Designing a minibinder for a YbgC/FadM family acyl-CoA thioesterase

Our target is a YbgC/FadM family acyl-CoA thioesterase from Gammaproteobacteria, with this sequence: MAMTSSSISTYLNNQPGNPMTANNANTNPTSSFNYRVYYEHTDSGGVVYHSRYLNFFERGRTDWLRERNIIQSDLQQDHNIVYAVTLANLSFKKPARMDDALTVTCQMTKIKRASVEFYQEMYNQHKVLLATVYIKAACLKADTFTVMALPKQLKEDLIK

Our starting design is a minibinder of 64 residues: SGELEITIEMPVNDPNFRQQQPAFRIAVAGGAEEALRALEETYAARPTEFTRQFIEVLRRYLAH

In silico complex, binder last:
């Protein structure tokens, strides 16, 4: 079963297929980042908790932004801007384990007036695909949490 | 397949949207336990079906 049924799936739906691969060729560049699994990420048997995969993916998005000179703490502190994830679609394919050298990819798949979308993959040191995530993130005013348009400079930095 | 797939989507029209954003951001950054505590407070202050479902999804996620 790819998704829990019934009452909890109405908003947290198990959608078949990431639409990114269905209708569109994606030519945007993909960045890759390396992270090692440590025991803090794992259960007693050295298997990474599913909740910890989000840490690695989030680091990947943070590092992707840094490559473009976008520092999220500066955006919030100096410009009253935050990115808020409004959708995360995760697919877990194989376990990550203690001492794995993970490669986390990050590719921006769409940019809109007030939002961005990402596709990310996680591989182990043997180039085995362990997990994927599709992310939608909205641009918000940090003080009010209201949607705002991506400022021109930030939009230009995202597309570099 | 044996893969597990989880989708979390926060509707912008949910009455708790603003209050849930910090917890959702924390959850997708890997702080699901901290996010769960924040959502429980949000639910206690203003119960909505979406917040209840989000709490249940996080509890199941943490059990893995």
């Amino acid at each position: 079963m790819a998704m829990t049924s019934s009452s909890i799936s109405t908003y947290l739906n198990n959608q078949p297929g990431n639409p990114m691969t269905a209708n569109n060729a994606n030519t945007n560049p993909t960045s890759s980042f390396n992270y090692r699994v440590y025991y803090e990420h794992t259960d007693s048997g050295g298997v990474v908790y599913h909740s910890r995969y989000l840490n690695f993916f989030e680091r990947g998005r943070t590092d992707w932004l840094r490559e473009r000179n976008i520092i999220q703490s500066d955006l919030q502190q100096d410009h009253n801007i935050v990115y808020a994830v409004t959708l995360a679609n995760l697919s877990f394919k194989k376990p990550a384990r203690m001492d794995d050298a993970l490669t986390v990819t990050c590719q921006m798949t769409k940019i809109k007036r007030a939002s961005v979308e990402f596709y990310q993959e996680m591989y182990n040191q043997h180039k085995v695909l362990l997990a994927t995530v599709y992310i939608k993130a909205a641009c918000l005013k940090a003080d009010t949490f209201t949607v705002m348009a991506l400022p021109k400079q930030l939009k230009e930095d995202l597309i570099k | 397949s044996g893969e597990l797939e989880i989708t979390i989507e926060m509707p912008v029209n949910d009455p708790n949207f603003r209050q849930q954003q910090p917890a959702f951001r924390i959850a997708v950054a890997g702080g699901a336990e901290e996010a769960l505590r924040a959502l429980e407070e949000t639910y206690a202050a203003r119960p909505t079906e979406f917040t209840r479902q989000f709490i249940e999804v996080l509890r199941r996620y943490l059990a893995h």

The site on the target includes a strand running from Ala84 to Phe92, a helical stretch from His50 to Asn55, and a patch around Leu140 and Phe145. Every structure and outcome here is computed rather than measured, so even a plausible effect on binding remains a prediction.

Replacements are always in the binder, and we compare each variant with the baseline, the best design up to that point. At first this is the starting design, which has no reliable predicted position on the target.

We begin with tyrosine in place of Leu4, phenylalanine in place of Ala27 and valine in place of Thr51. Predicted affinity decreases. Neither design docks convincingly, so we have no contacts to explain why.

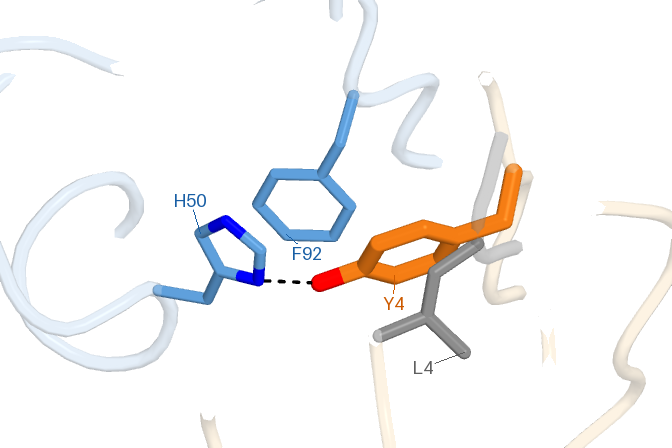
Tyrosine in place of Leu4 near target His50 and Phe92, with the old side chain gray, the new one orange and target residues blue. These views use one predicted model apiece and draw its polar contacts as dashes; some don't hold up in repeat predictions, and the text doesn't count them.

Next we try just tyrosine in place of Leu4 and valine in place of Thr51. Again predicted affinity decreases, with no dependable pose. Leaving out the phenylalanine does not rescue this pair.

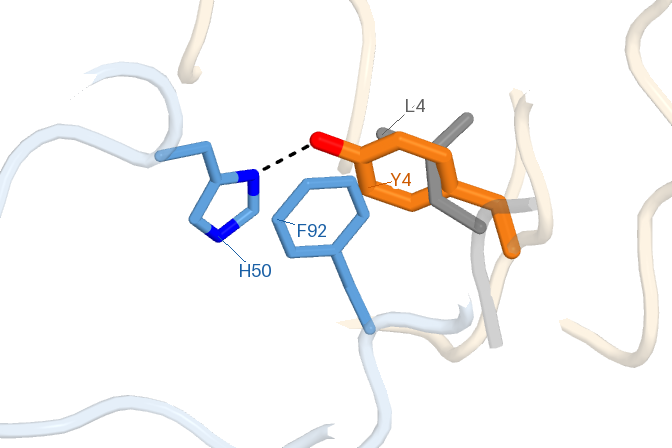
Tyrosine in place of Leu4, with target His50 and Phe92.

With phenylalanine in place of Leu4 and aspartate in place of Phe17, the modelled interface deteriorates. The binder's position stays uncertain, and the starting design remains our baseline.

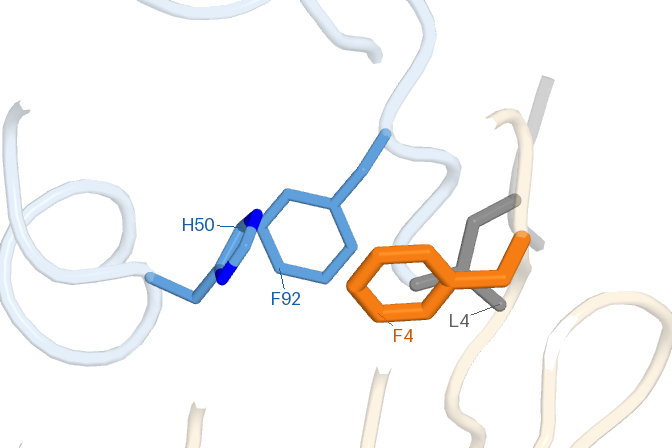
Phenylalanine in place of Leu4, with target His50 and Phe92.

Now take phenylalanine in place of Ala27 and isoleucine in place of Thr42. The modelled interface improves greatly, and both replacements enter the baseline. A credible pose appears, with Phe27, in the binder's first helix, resting against target Leu90. Ile42, in the second helix, makes no lasting contact. A ring can reach a greasy surface that alanine cannot, so Phe27 is the more obvious explanation, but it does not arrive alone, and it was not enough in our first variant.

In this pose, the binder's Leu4, Ile6, Ile8 and Met10 form backbone hydrogen bonds with target Phe92, Leu90, Ala88 and Thr86, respectively. The binder is pairing strand to strand, as in a beta sheet.

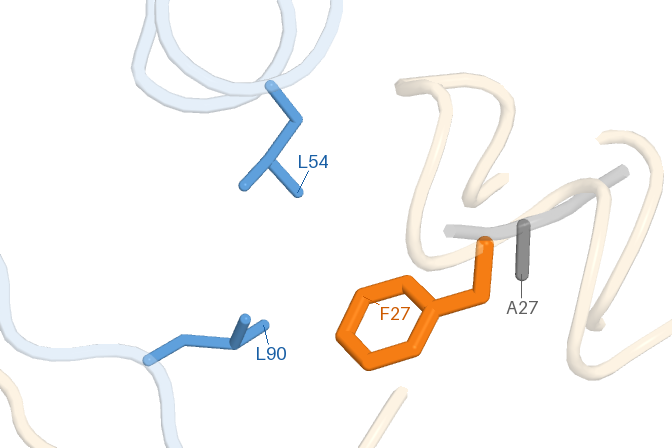
Phenylalanine in place of Ala27, with target Leu54 and Leu90.

The next variant has methionine in place of Ile8, serine in place of Ala32 and glycine in place of Phe50. Predicted affinity decreases sharply. Met8 keeps the backbone bond to target Ala88, Ser32 loses a faint touch on target Ser51, and position 50 has no steady contact either way. The binder shifts, gaining some packing but losing that of its Met10 and Phe24 on target Thr86. Glycine may also weaken the binder's third helix.

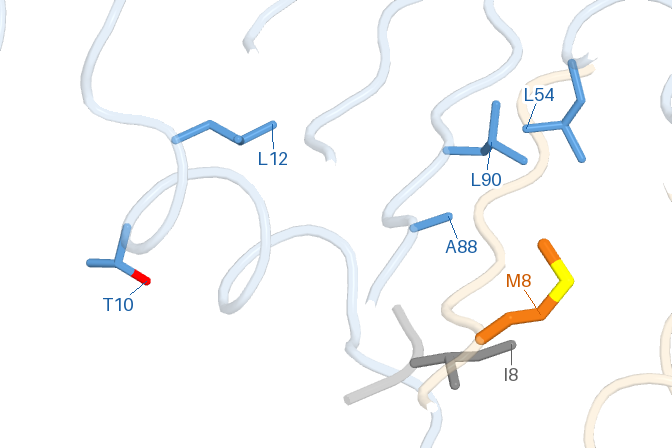
Methionine in place of Ile8, with target Leu54, Ala88 and Leu90.

When we put tyrosine in place of Leu4, valine in place of Met10 and tryptophan in place of Phe24, the modelled interface deteriorates badly. Positions 4 and 10 keep their backbone bonds. But where Phe24 lay across target Val85, Thr86 and Ala88, tryptophan packs only against Val85 and hydrogen-bonds to its backbone. The pose moves, and the binder's Phe27 leaves target Leu90. The larger ring may fit poorly here.

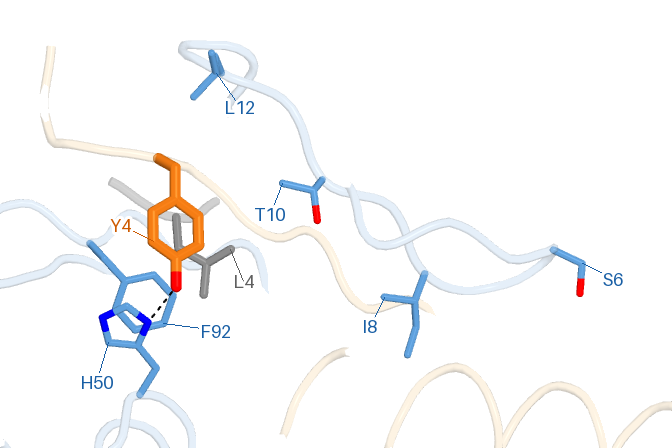
Tyrosine in place of Leu4, with target Ile8, His50 and Phe92.

Consider tyrosine in place of Leu4 with glutamate in place of Gln19. Predicted affinity is essentially unchanged, so the baseline stays. Tyr4 keeps its hold on target Phe92 and trades target Ile8 and His50 for Leu12, while position 19 stays out of contact. The shifted binder gains backbone bonds to target Tyr11 and Asn13 but loses Met10's packing on target Thr86. Tyrosine can evidently be tolerated at position 4.

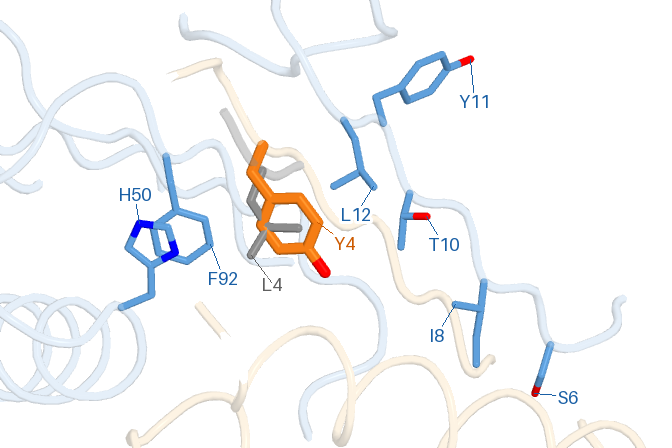
Tyrosine in place of Leu4, with target Leu12, His50 and Phe92.

What about alanine in place of Phe27 and valine in place of Ala29? Predicted affinity decreases steeply, and the binder no longer has a trustworthy pose. We have removed the ring that met target Leu90, which fits a role for Phe27. However, Ala29 packed against target Glu58 and bonded through its backbone to target Asn55, and a branched valine could disturb that helix position too.

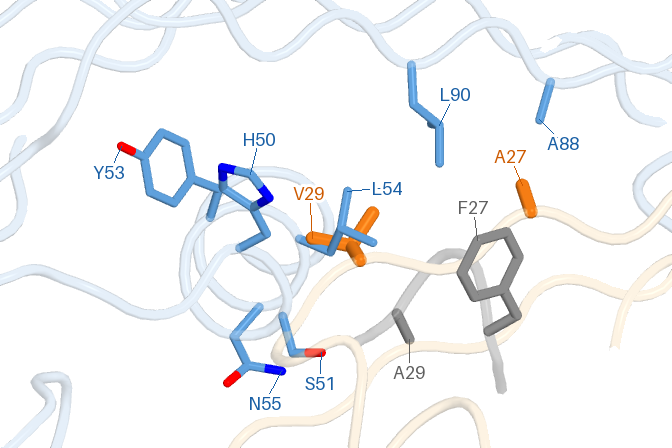
Alanine in place of Phe27 and valine in place of Ala29, laid onto the baseline pose near target Asn55 and Leu90.

We turn to glutamine in place of Glu5, isoleucine in place of Glu9 and serine in place of Gly30. The modelled interface deteriorates severely, leaving no clear docking. In the baseline, Glu5 hydrogen-bonds to target Asn89, Glu9 lies against target Leu87, and the loop residue Gly30 brushes target Ser51, Leu54 and Asn55. That loop may have little room for a side chain, though either strand replacement could be responsible.

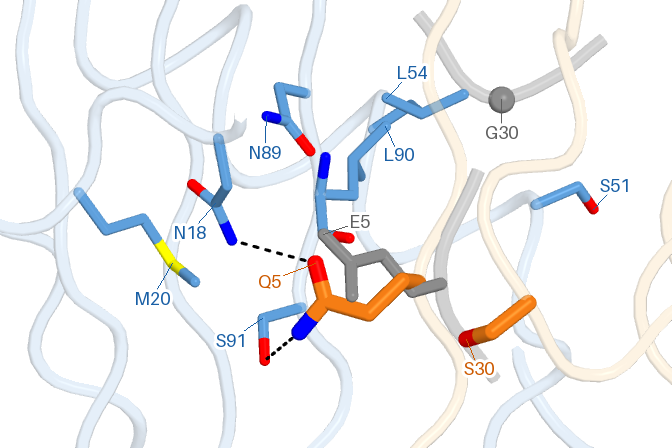
Glutamine in place of Glu5 and serine in place of Gly30, with target Ser51, Leu54 and Asn89.

With glutamine in place of Ile6 and tryptophan in place of Tyr61, we see a large decrease in predicted affinity. Gln6 keeps the backbone bond to target Leu90, but puts a polar group beside a hydrophobic residue. In the third helix, Trp61 extends tyrosine's packing on target His50 and Phe92 to Ser51, Leu54 and Leu90, yet gives up its hydrogen bonds to Ser51. As the pose shifts, binder Arg18 also leaves target Phe145. Broader packing by one residue need not help the whole.

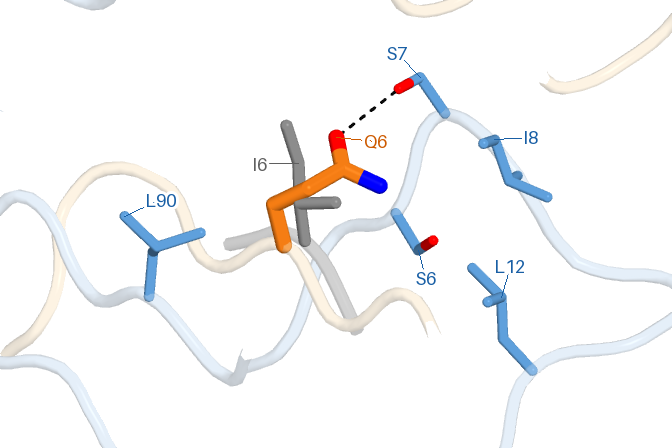
Glutamine in place of Ile6, with target Ile8, Leu12 and Leu90.

Another variant carries leucine in place of Phe24, phenylalanine in place of Ala29 and glutamate in place of Arg60. The modelled interface deteriorates greatly, and the pose becomes unreliable. We have shrunk the side chain covering target Val85, Thr86 and Ala88, added bulk beside target Asn55, and reversed the charge of a residue touching target Ile8. Any of these might do the damage.

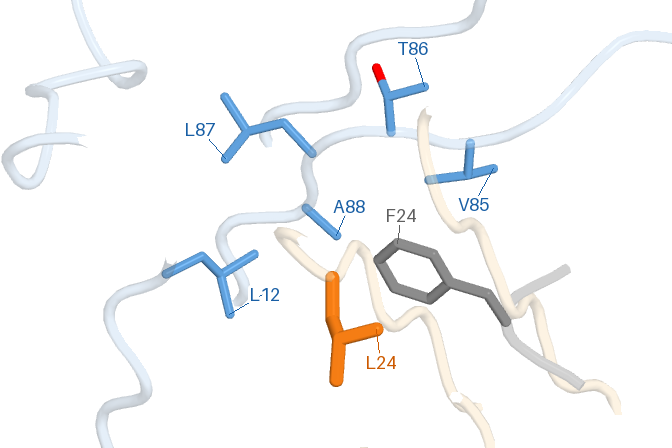
Leucine in place of Phe24, laid onto the baseline pose near target Val85, Thr86 and Ala88.

Now we put glutamate in place of Ser1 and leucine in place of Phe50. Predicted affinity decreases markedly. Neither original residue has a stable target contact, and Leu50 actually gains packing on target Ser6 and Ile8. In the altered pose, though, binder Val28 and Ala29 lose target Ile135 and Glu58. Since glycine at position 50 also accompanied a large loss, Phe50 may support the binder's own fold.

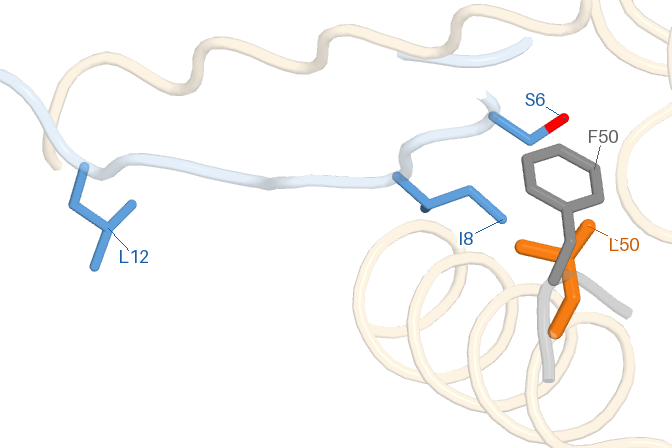
Leucine in place of Phe50, with target Ser6, Ile8 and Leu12.

For isoleucine in place of Asn13 and glutamine in place of Val57, the modelled interface deteriorates drastically, with no convincing pose left. Asn13 sits in a loop without steady target contact, and Val57, in the third helix, only grazes target Ile8. These contacts do not explain the loss.

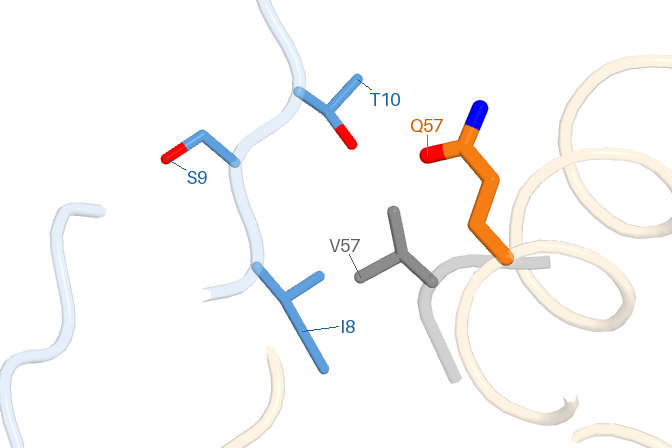
Glutamine in place of Val57, laid onto the baseline pose near target Ile8, Ser9 and Thr10.

Then come tryptophan in place of Gln21 and valine in place of Phe24. Predicted affinity decreases a great deal, and docking becomes uncertain. In the first helix, Gln21 fitted against target Ala84 and Phe145 and hydrogen-bonded to the backbone of Val85. Tryptophan is probably too bulky to do the same, while valine lacks the reach of Phe24.

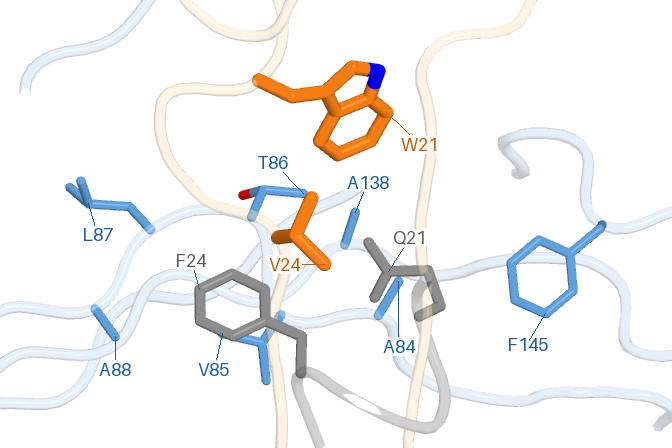
Tryptophan in place of Gln21 and valine in place of Phe24, laid onto the baseline pose near target Ala84, Val85 and Phe145.

We also try phenylalanine in place of Glu9, serine in place of Phe24 and glutamine in place of Ala29. The modelled interface deteriorates heavily, again without a dependable pose. These positions met target Leu87, the strand around Val85, and Asn55, respectively. Serine offers little hydrophobic surface, and every replacement of Phe24 so far has come with a large loss, although always alongside others.

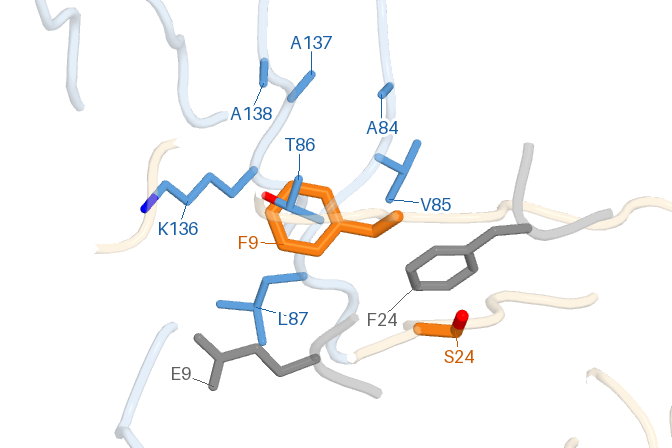
Phenylalanine in place of Glu9 and serine in place of Phe24, laid onto the baseline pose near target Val85, Thr86 and Leu87.

Take tyrosine in place of Leu4 and leucine in place of Ile6. There is a steep decrease in predicted affinity, and the binder cannot be placed with confidence. These positions paired with target Phe92 and Leu90. Because Tyr4 was tolerated earlier, suspicion falls on Leu6, or on the combination. Isoleucine branches next to the backbone and suits strands better than either leucine or glutamine.

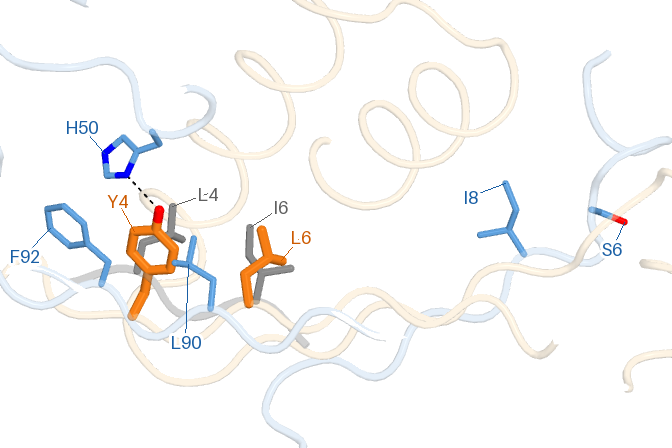
Tyrosine in place of Leu4 and leucine in place of Ile6, with target His50, Leu90 and Phe92.

Now pair tyrosine in place of Leu4 with methionine in place of Gln20. Predicted affinity increases, and this becomes the baseline. Tyr4 retains leucine's contacts with target His50 and Phe92, swaps target Ile8 for Leu12, and adds a hydrogen bond to His50. The binder shifts, gaining backbone bonds to target Ser9 and Tyr11, while its Tyr61 loses packing on His50. Position 20 stays off the target. Tyrosine's ring and hydroxyl seem suited to this aromatic, partly polar corner, but the earlier pairing with Glu19 was neutral, so Met20 may contribute indirectly.

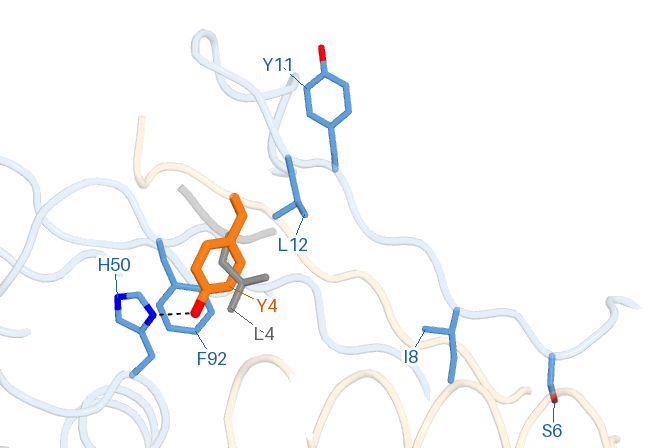
Tyrosine in place of Leu4, with target Leu12, His50 and Phe92.

On this baseline we put arginine in place of Gly2, glutamate in place of Gln19 and glutamate in place of Pro22. The modelled interface improves, and we carry all three forward. Arg2 only skims target Phe92, as glycine did, and now Lys93, while neither glutamate makes steady contact. The pose adjusts: binder Ile6, Met10 and Val12 gain packing on target Phe92, Val85 and Leu140, and the contacts with target Ser9, Tyr11 and Leu12 go. Removing a proline may steady the first helix, but no single replacement can claim the gain.

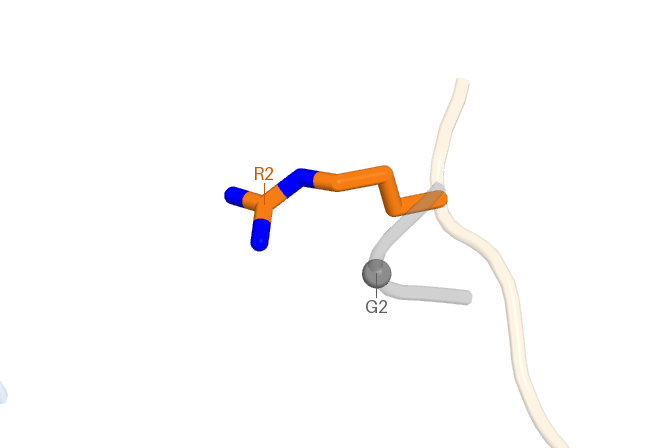
Arginine in place of Gly2, with no target residue close enough to draw.

With tryptophan in place of Ile8, asparagine in place of Glu9 and methionine in place of Arg18, predicted affinity decreases. Trp8 keeps its backbone bond and adds packing on target Leu54, Ala88 and Leu90, while Asn9 still touches target Leu87. Met18 stays against target Phe145 but loses arginine's hydrogen bond to the backbone of Thr144. Binder Ile6 loses its packing on Leu90, and Tyr61 its bond to target Ser51, so the big ring may be displacing its neighbours.

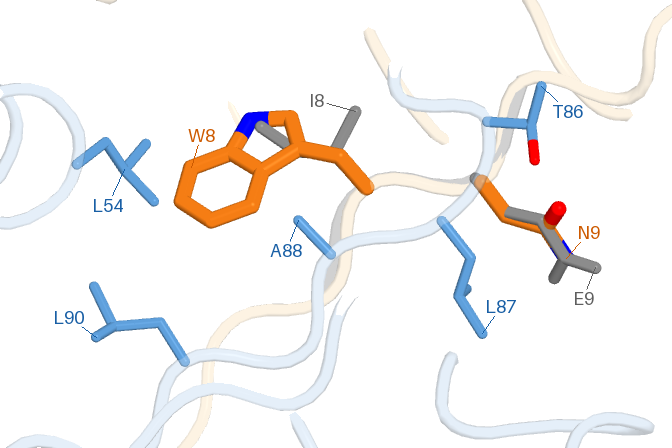
Tryptophan in place of Ile8 and asparagine in place of Glu9, with the baseline binder laid onto the new pose near target Leu54, Leu87 and Leu90.

The best design is therefore the baseline carrying Arg2, Tyr4, Glu19, Met20, Glu22, Phe27 and Ile42. Its modelled interface is greatly improved over the start and is predicted with confidence. Its sequence is: SREYEITIEMPVNDPNFREMQEAFRIFVAGGAEEALRALEEIYAARPTEFTRQFIEVLRRYLAH

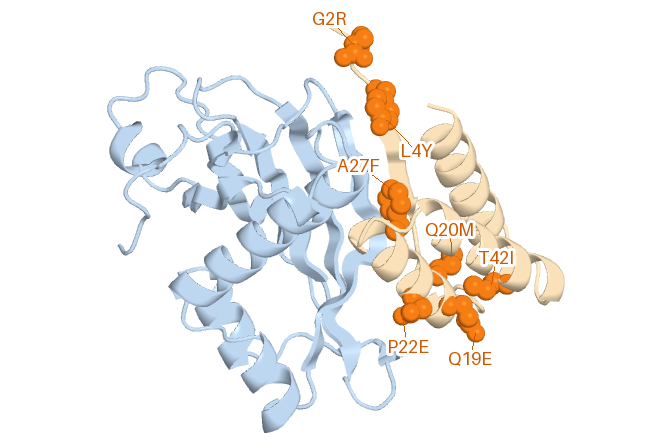
The whole final complex, with the target pale blue, the binder pale orange and side chains that differ from the start as orange spheres.

So what does this target want? The predictions favor a binder strand that pairs with target Thr86, Ala88, Leu90 and Phe92. Along it, they favor tyrosine at position 4 for target His50 and Phe92, and strand-forming isoleucines at 6 and 8. Binder Glu3 forms a salt bridge with target Lys93, and Thr7 hydrogen-bonds to target Asn89.

Beside that strand, they favor a helix with hydrophobic side chains of the right size. In the final model, binder Phe24 covers target Leu54, Val85 and Ala88, Phe27 now meets target Ser51 and Leu54, and Val28 meets target Leu54 and Asn55. Binder Val12 and Phe17 cover the patch at target Leu140 and Phe145. Polar side chains complete the fit, with binder Arg18, Gln21 and Tyr61 bonding to the backbone of target Thr144, Val85 and Ser51.

The predictions argue against resizing the binder's Phe24, enlarging Ala29, replacing Ile6 or Phe50, and giving up hydrogen bonds for bulk. Because these replacements all came in combinations, those cautions are inferences about individual positions.